The target is a Uma2 family endonuclease from Myxococcota.

Target sequence: MPSAAASKFTEAEYLALERASDRKHEFVDGAIVAMAGARPPHNILAANVTAVLVLLARSRGCVTMSGDQRVHVPSTRLYAYPDVTVACGERRYNDDQPPSLLNPTLLVEVTSETTEDFDRGAKFLHYQAIASLREYLIVSHREPRVDHYRRMDDGQWLLTTRIGGGAVDLPVLGGGVALPEVYEGVALDEGA

Starting minibinder: MTEPEALLEELESVKDEFDENEAELVRTLMKMLKKAMEDGDDGDDESMELVMRILRKLLRKIRR

Computed backbone of the complex, before any changes:
């Protein structure tokens, strides 16, 4: 996580680095943050979530995108690569190369050892500035746990947490995500 | 020595003073600069100048 003492850069500097680099970086509060390589539990979790969301999203005219889709939040200057992105209706991109998505409807982060606190805190604060965002999921790499944030009509966010089992309802997509499906094939304590 | 070469030498001398995130960024940028120096006249002076500018910003944090 970047500290308050981290070197500060412009968006133009970040974008130029990102075009020239063979590794992904996020841009957070003026800091350029390298993305670490993901470990197998993270990758399996992201794939399982993607599979469930692809099926749900199709029935609602939504498209599911992988962790290579960059998302930009102009008002907070964030550039991030969420693990799974769902966009409903007309997708809007900026003029970046490659283009950054401006209007995701649902975002998913699968935590890692280095990102967990950021995903639960400051990153969500940035995502709240996305007017189109209706739902945010945090999927734990440590235990069968999904935190679901849903934007209410008055702009407040409702948190629902499922631990161990059960399902998370996703009103935007008209269905739910069952924890057993998300965690299928994931060895959280073995092989770690 | 050239300005890029001098910058790389200084960064090598302080590379262990960066925190984990900035150390990874520094490694990436140094690799890019070395490649740009090897490629020479590829017409990408803007990219080389950008990389050097970012590296100098990172180095100034250490020198403060």

Every structure and binding outcome here is a computed prediction, and nothing has been measured.

Problem: Is complex formation predicted to be favoured or disfavoured by editing the starting binder from L to N at position 50 and R to K at position 53?

Solution: Neither; it is about the same. Both positions lie in the binder's third helix, but neither version can be placed reliably on the target, so there are no contacts to compare. The starting binder remains the current lead.

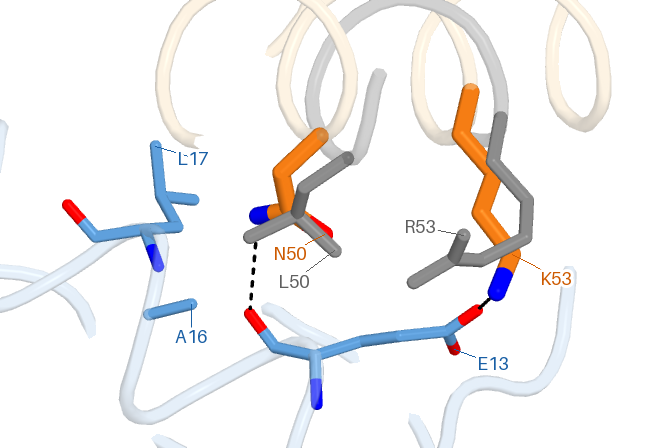
L to N at position 50 and R to K at position 53 near target E13, A16 and L17, with old side chains gray, new ones orange and target residues blue. Here and below, any dashes link polar atoms that lie close in one sampled model; the text follows the consensus of the predictions, so the two can differ.

Problem: Can you tell whether S to A at position 13, with S to D at position 47, improves or worsens predicted binding?

Solution: It improves it, and the binder now has a credible placement. Binder D47, in the third helix, rests against target A16 and forms a salt bridge with target R19, a charge pairing serine cannot offer. Binder A13, in the first helix, makes no lasting contact. The bridge is a plausible cause, but the edits are not tested separately. Both pass into the current lead.

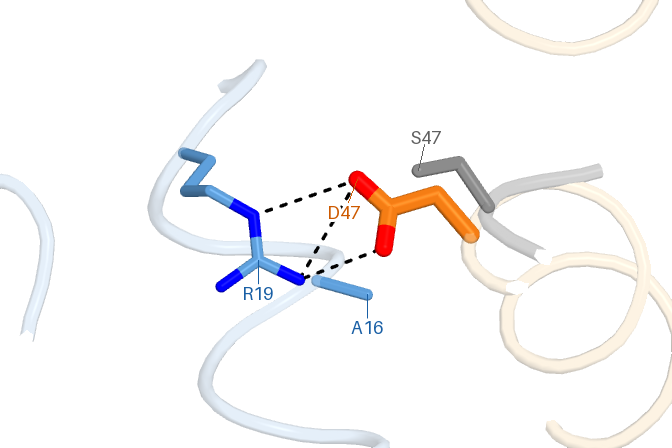
S to D at position 47 beside target A16 and R19, with the old binder laid onto the new pose.

Problem: How would you characterise the predicted effect of N to R at position 21 and E to S at position 24?

Solution: Strongly unfavourable. In the current lead's second helix, N21 hydrogen bonds to the backbone of target strand residues I32 and A34. Binder E24 lies against target R23, H25 and A34, forming a salt bridge with R23 and a hydrogen bond with H25. After the edits the placement becomes uncertain. Arginine may be too long and serine too short to keep these bonds, though the blame cannot be divided. Neither edit is kept.

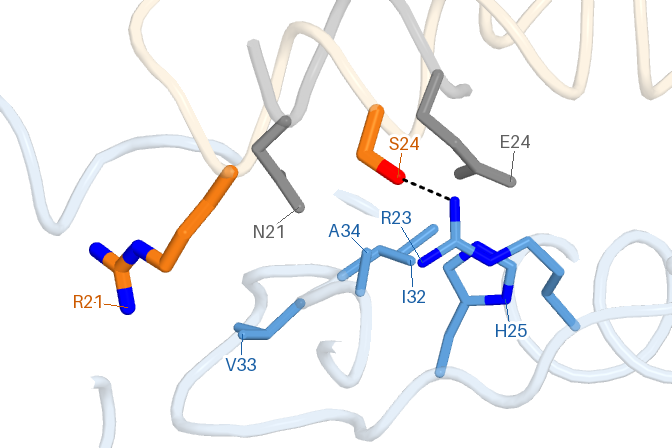
N to R at position 21 and E to S at position 24, with target R23, H25, I32, V33 and A34.

Problem: Does L to V at position 25 favour or disfavour the modelled complex?

Solution: It disfavours it. Binder L25, in the second helix, makes a hydrophobic contact with target I32, whereas the valine design has no dependable placement. Valine is shorter and less suited to helices, so it may fail to reach that surface. Leucine stays.

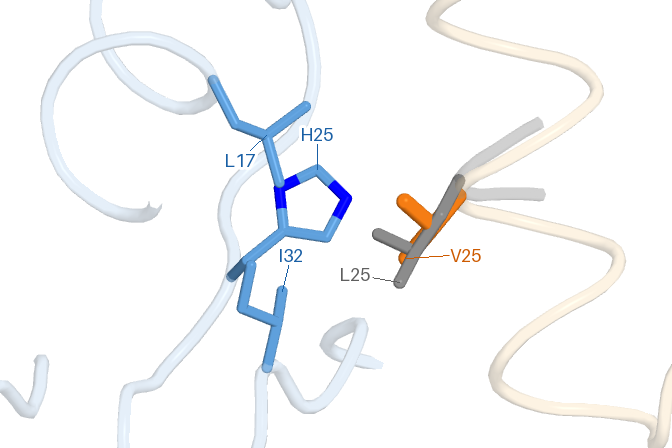
L to V at position 25 near target L17, H25 and I32.

Problem: Does N to D at position 21 improve or worsen expected binding?

Solution: It worsens it. Binder N21 bonds to the backbone of target I32 and A34, but with aspartate the binding arrangement is unresolved. The two side chains are similar in size, yet only asparagine's amide can both donate and accept hydrogen bonds. Losing the donor probably spoils the match with the strand, and N21 is retained.

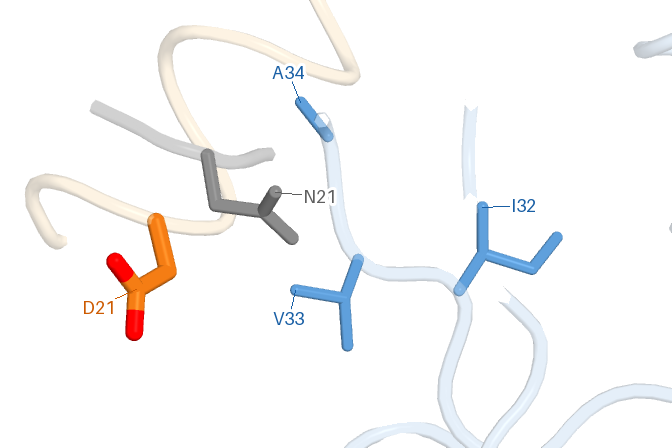
N to D at position 21 beside target I32, V33 and A34.

Problem: How would you describe the computed effect of R to G at position 53?

Solution: Favourable: predicted binding improves. Binder R53 forms a salt bridge with target E13, while glycine only grazes it. The contacts do not explain this gain, especially as glycine usually destabilises a helix, but the bridge is evidently dispensable. The current lead now carries G53.

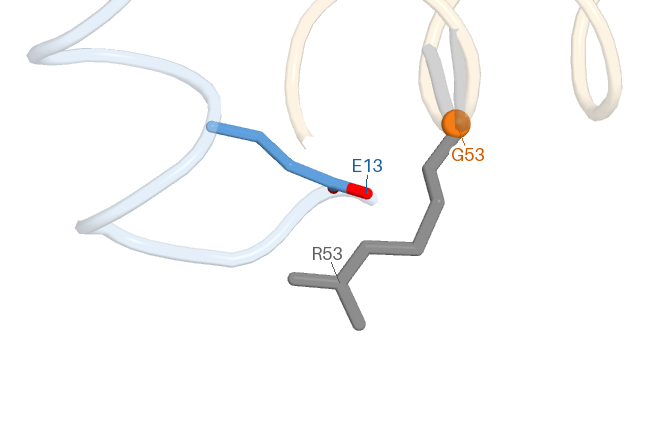
R to G at position 53 beside target E13.

Problem: Is the predicted complex favoured or disfavoured by T to V at position 28?

Solution: Disfavoured. Binder T28, in the second helix, sits against target S21, while valine only brushes target L17 and S21. The edit swaps a hydroxyl for a methyl group, which may suit the polar serine less well. Threonine stays.

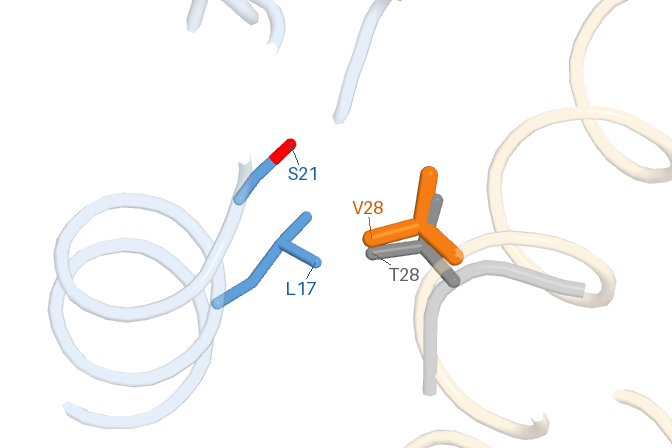
T to V at position 28 near target L17 and S21.

Problem: Can you tell whether L to A at position 50 improves or worsens modelled binding?

Solution: It worsens it greatly. Binder L50 covers A12, E13 and A16 on a target helix, while alanine scarcely reaches A16. Elsewhere, binder E24 loses its packing against target R23 and A34. The target's small alanines seem to need a large hydrophobic partner to fill the space above them. The edit is dropped.

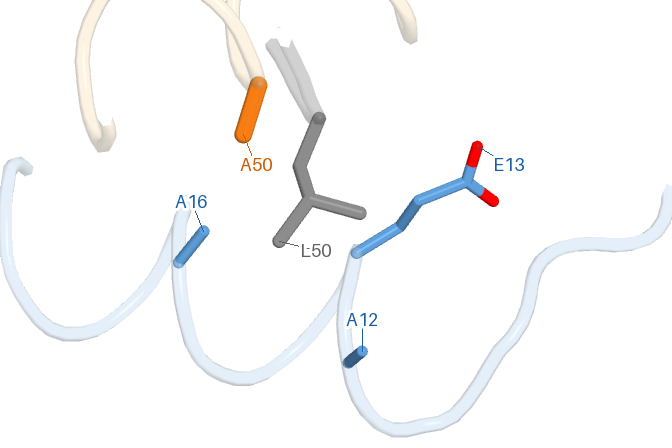
L to A at position 50 facing target A12, E13 and A16.

Problem: How would you characterise the predicted effect of D to N at position 42 together with L to A at position 50?

Solution: Very unfavourable. Binder position 42, in a loop, has no stable target contact with either side chain, and A50 again keeps only a faint contact with target A16. Binder M32 gains contact with target S21, while binder E24 loses its packing on target R23. Since A50 alone does similar damage, it is the likely cause. The current lead stands.

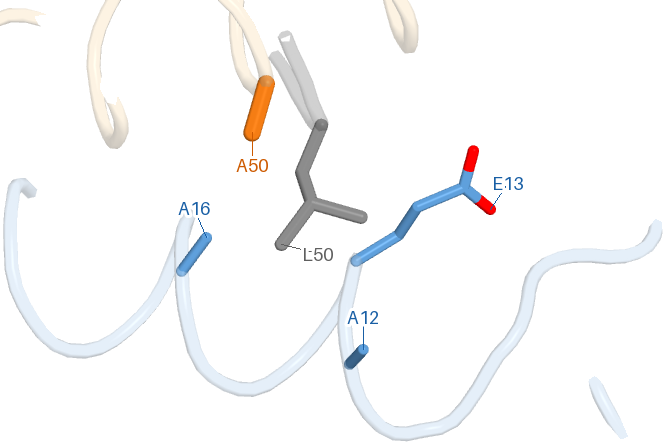
L to A at position 50 with target A12, E13 and A16, in the design also edited at position 42.

Problem: Is complex formation expected to be favoured or disfavoured by E to G at position 49 with L to A at position 50?

Solution: Heavily disfavoured. Binder position 49, in the third helix, has no persistent target contact before or after, and A50 gives up most of leucine's coverage. Binder D47 shifts from target A16 to A20, binder M32 and I54 gain target S21 and L17 respectively, and binder E24 loses its packing on target R23. These rearrangements apparently cannot replace the leucine. Both edits are discarded.

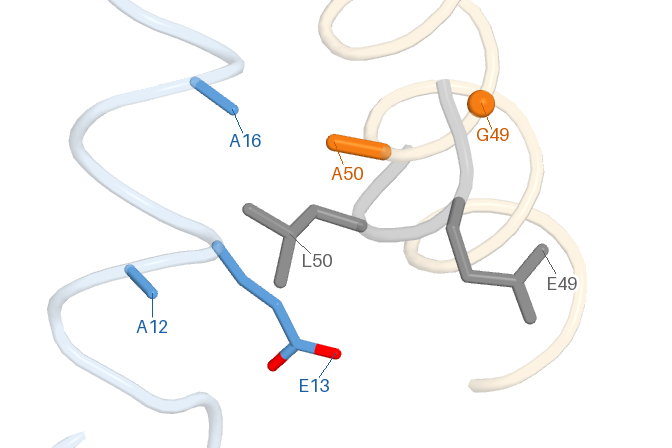
E to G at position 49 and L to A at position 50, with target A12, E13 and A16.

Problem: Does D to T at position 47, with K to Y at position 57, improve or worsen predicted binding?

Solution: It worsens it sharply. In the current lead, D47 pairs with target R19. Binder K57, further along the third helix, hydrogen bonds to the backbone of target K8, lies against F9 and forms a salt bridge with E13. The edited binder has no trustworthy placement. Both replacements remove a charge that complements the target, so either or both could be responsible. Neither is kept.

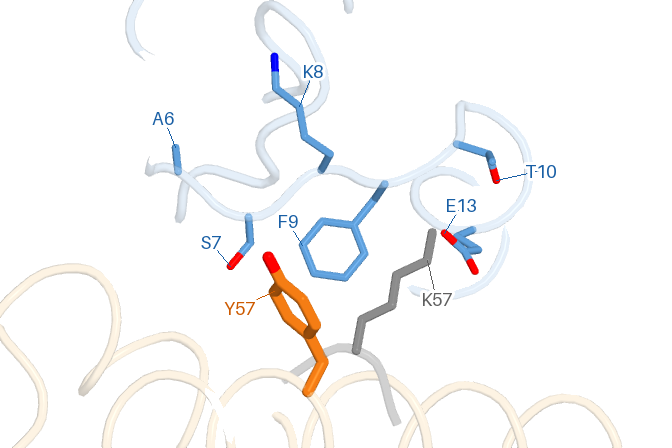
K to Y at position 57 near target K8, F9, T10 and E13.

Problem: What is the computed effect of L to N at position 29 and D to K at position 47?

Solution: Strongly unfavourable. Binder L29, in the second helix, contacts target L17, and binder D47 contacts target A16 and R19; after editing, the placement is uncertain. Asparagine would bring a polar group to a hydrophobic patch, and lysine a positive charge to an arginine. Either mismatch could matter, and the current lead is unchanged.

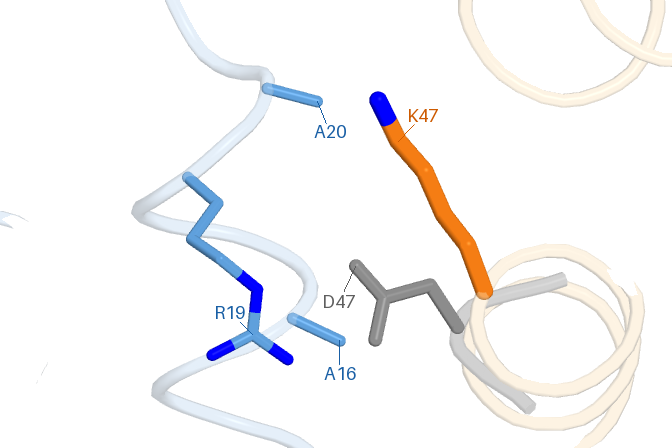
D to K at position 47 near target A16, R19 and A20, with the variant laid onto the earlier design's pose.

Problem: Does P to A at position 4 favour or disfavour the predicted complex?

Solution: Neither; formation is essentially unaffected. This position, early in the binder's first helix, has no lasting target contact with either residue, which fits the neutral result. P4 stays.

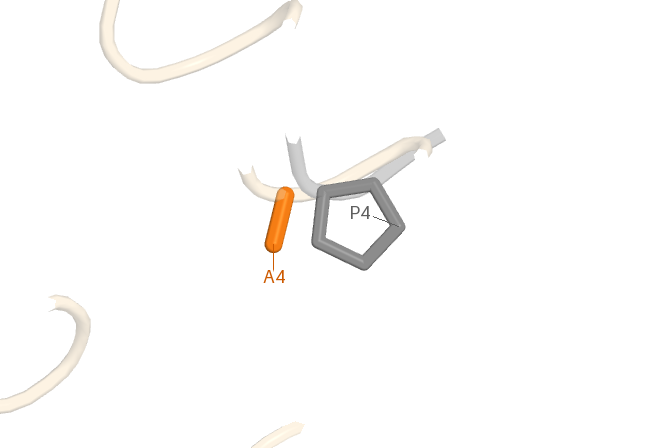
P to A at position 4, with no target residue close enough to be drawn.

Problem: Can you tell whether E to D at position 24 improves or worsens expected binding?

Solution: It worsens it. Binder D24 keeps the salt bridge with target R23 but loses glutamate's hydrogen bond to H25 and its packing against R23 and A34. Binder M32 gains contact with target S21. Charge alone seems insufficient here, with glutamate's extra methylene supplying useful reach. E24 is retained.

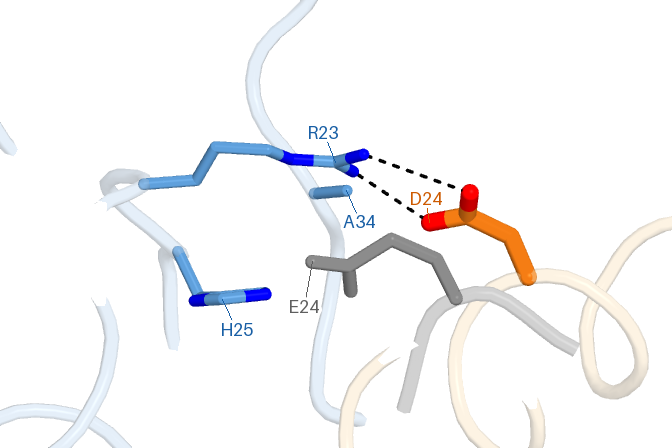
E to D at position 24 with target R23, H25 and A34.

Problem: How would you characterise the predicted effect of L to A at position 29 and D to A at position 39?

Solution: Favourable: modelled binding improves. Both edits lie in the binder's second helix. A29 only skims target L17, which leucine sat against, and position 39 has no steady contact either way. Binder T28, M32 and I54 gain contacts with target A20, A16 and L17 respectively. Binder E24 loses its salt bridge with target R23 and its contact with A34, and binder D47 leaves target A16. A smaller residue at 29 may let the helices settle differently, though neither edit is isolated. Both are kept.

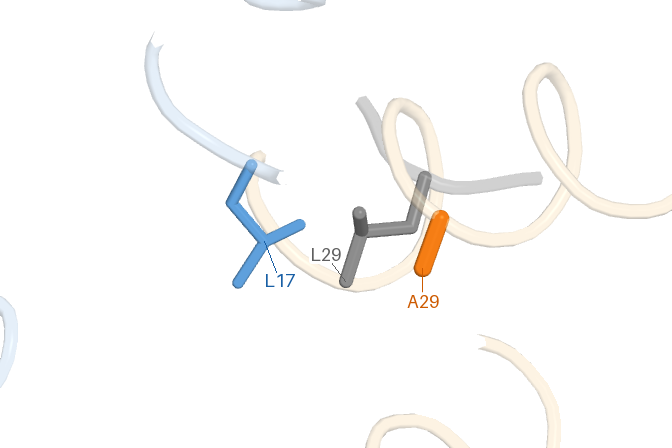
L to A at position 29 beside target L17.

This current lead is the best design overall. It carries A13, A29, A39, D47 and G53, has a confidently modelled interface, and is predicted to bind far better than the start.

Final minibinder: MTEPEALLEELEAVKDEFDENEAELVRTAMKMLKKAMEAGDDGDDEDMELVMGILRKLLRKIRR

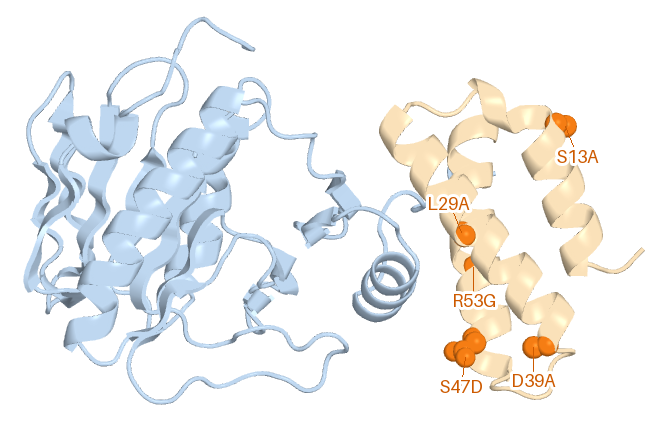
The final complex, with the target pale blue, the binder pale orange and side chains that differ from the start as orange spheres.

The predictions favour a binder whose second and third helices carry the interface. At the target's strands, they favour an amide at binder position 21 for the backbone of I32 and A34, a glutamate at 24 long enough to reach H25, and leucine at 25 against H25 and I32. Along the target's helix, binder T28, M32, L50 and I54 together cover E13, A16, L17 and A20, with threonine preferred to valine at 28 and leucine strongly preferred to alanine at 50. Binder K57 supplies a positive charge for target E13 and a hydrogen bond to the K8 backbone, and joins L58 against target F9. M32, I54 and L58 are never edited, so their roles rest on contacts alone.

Aspartate at binder position 47 accompanies the first credible placement, but it is never tested alone and is not among the final design's main contacts. Small residues are accommodated at 29 and 53. The predictions argue against shortening binder side chains at 24, 25 or 50, replacing the amide at 21, or removing the charges at 47 and 57 together.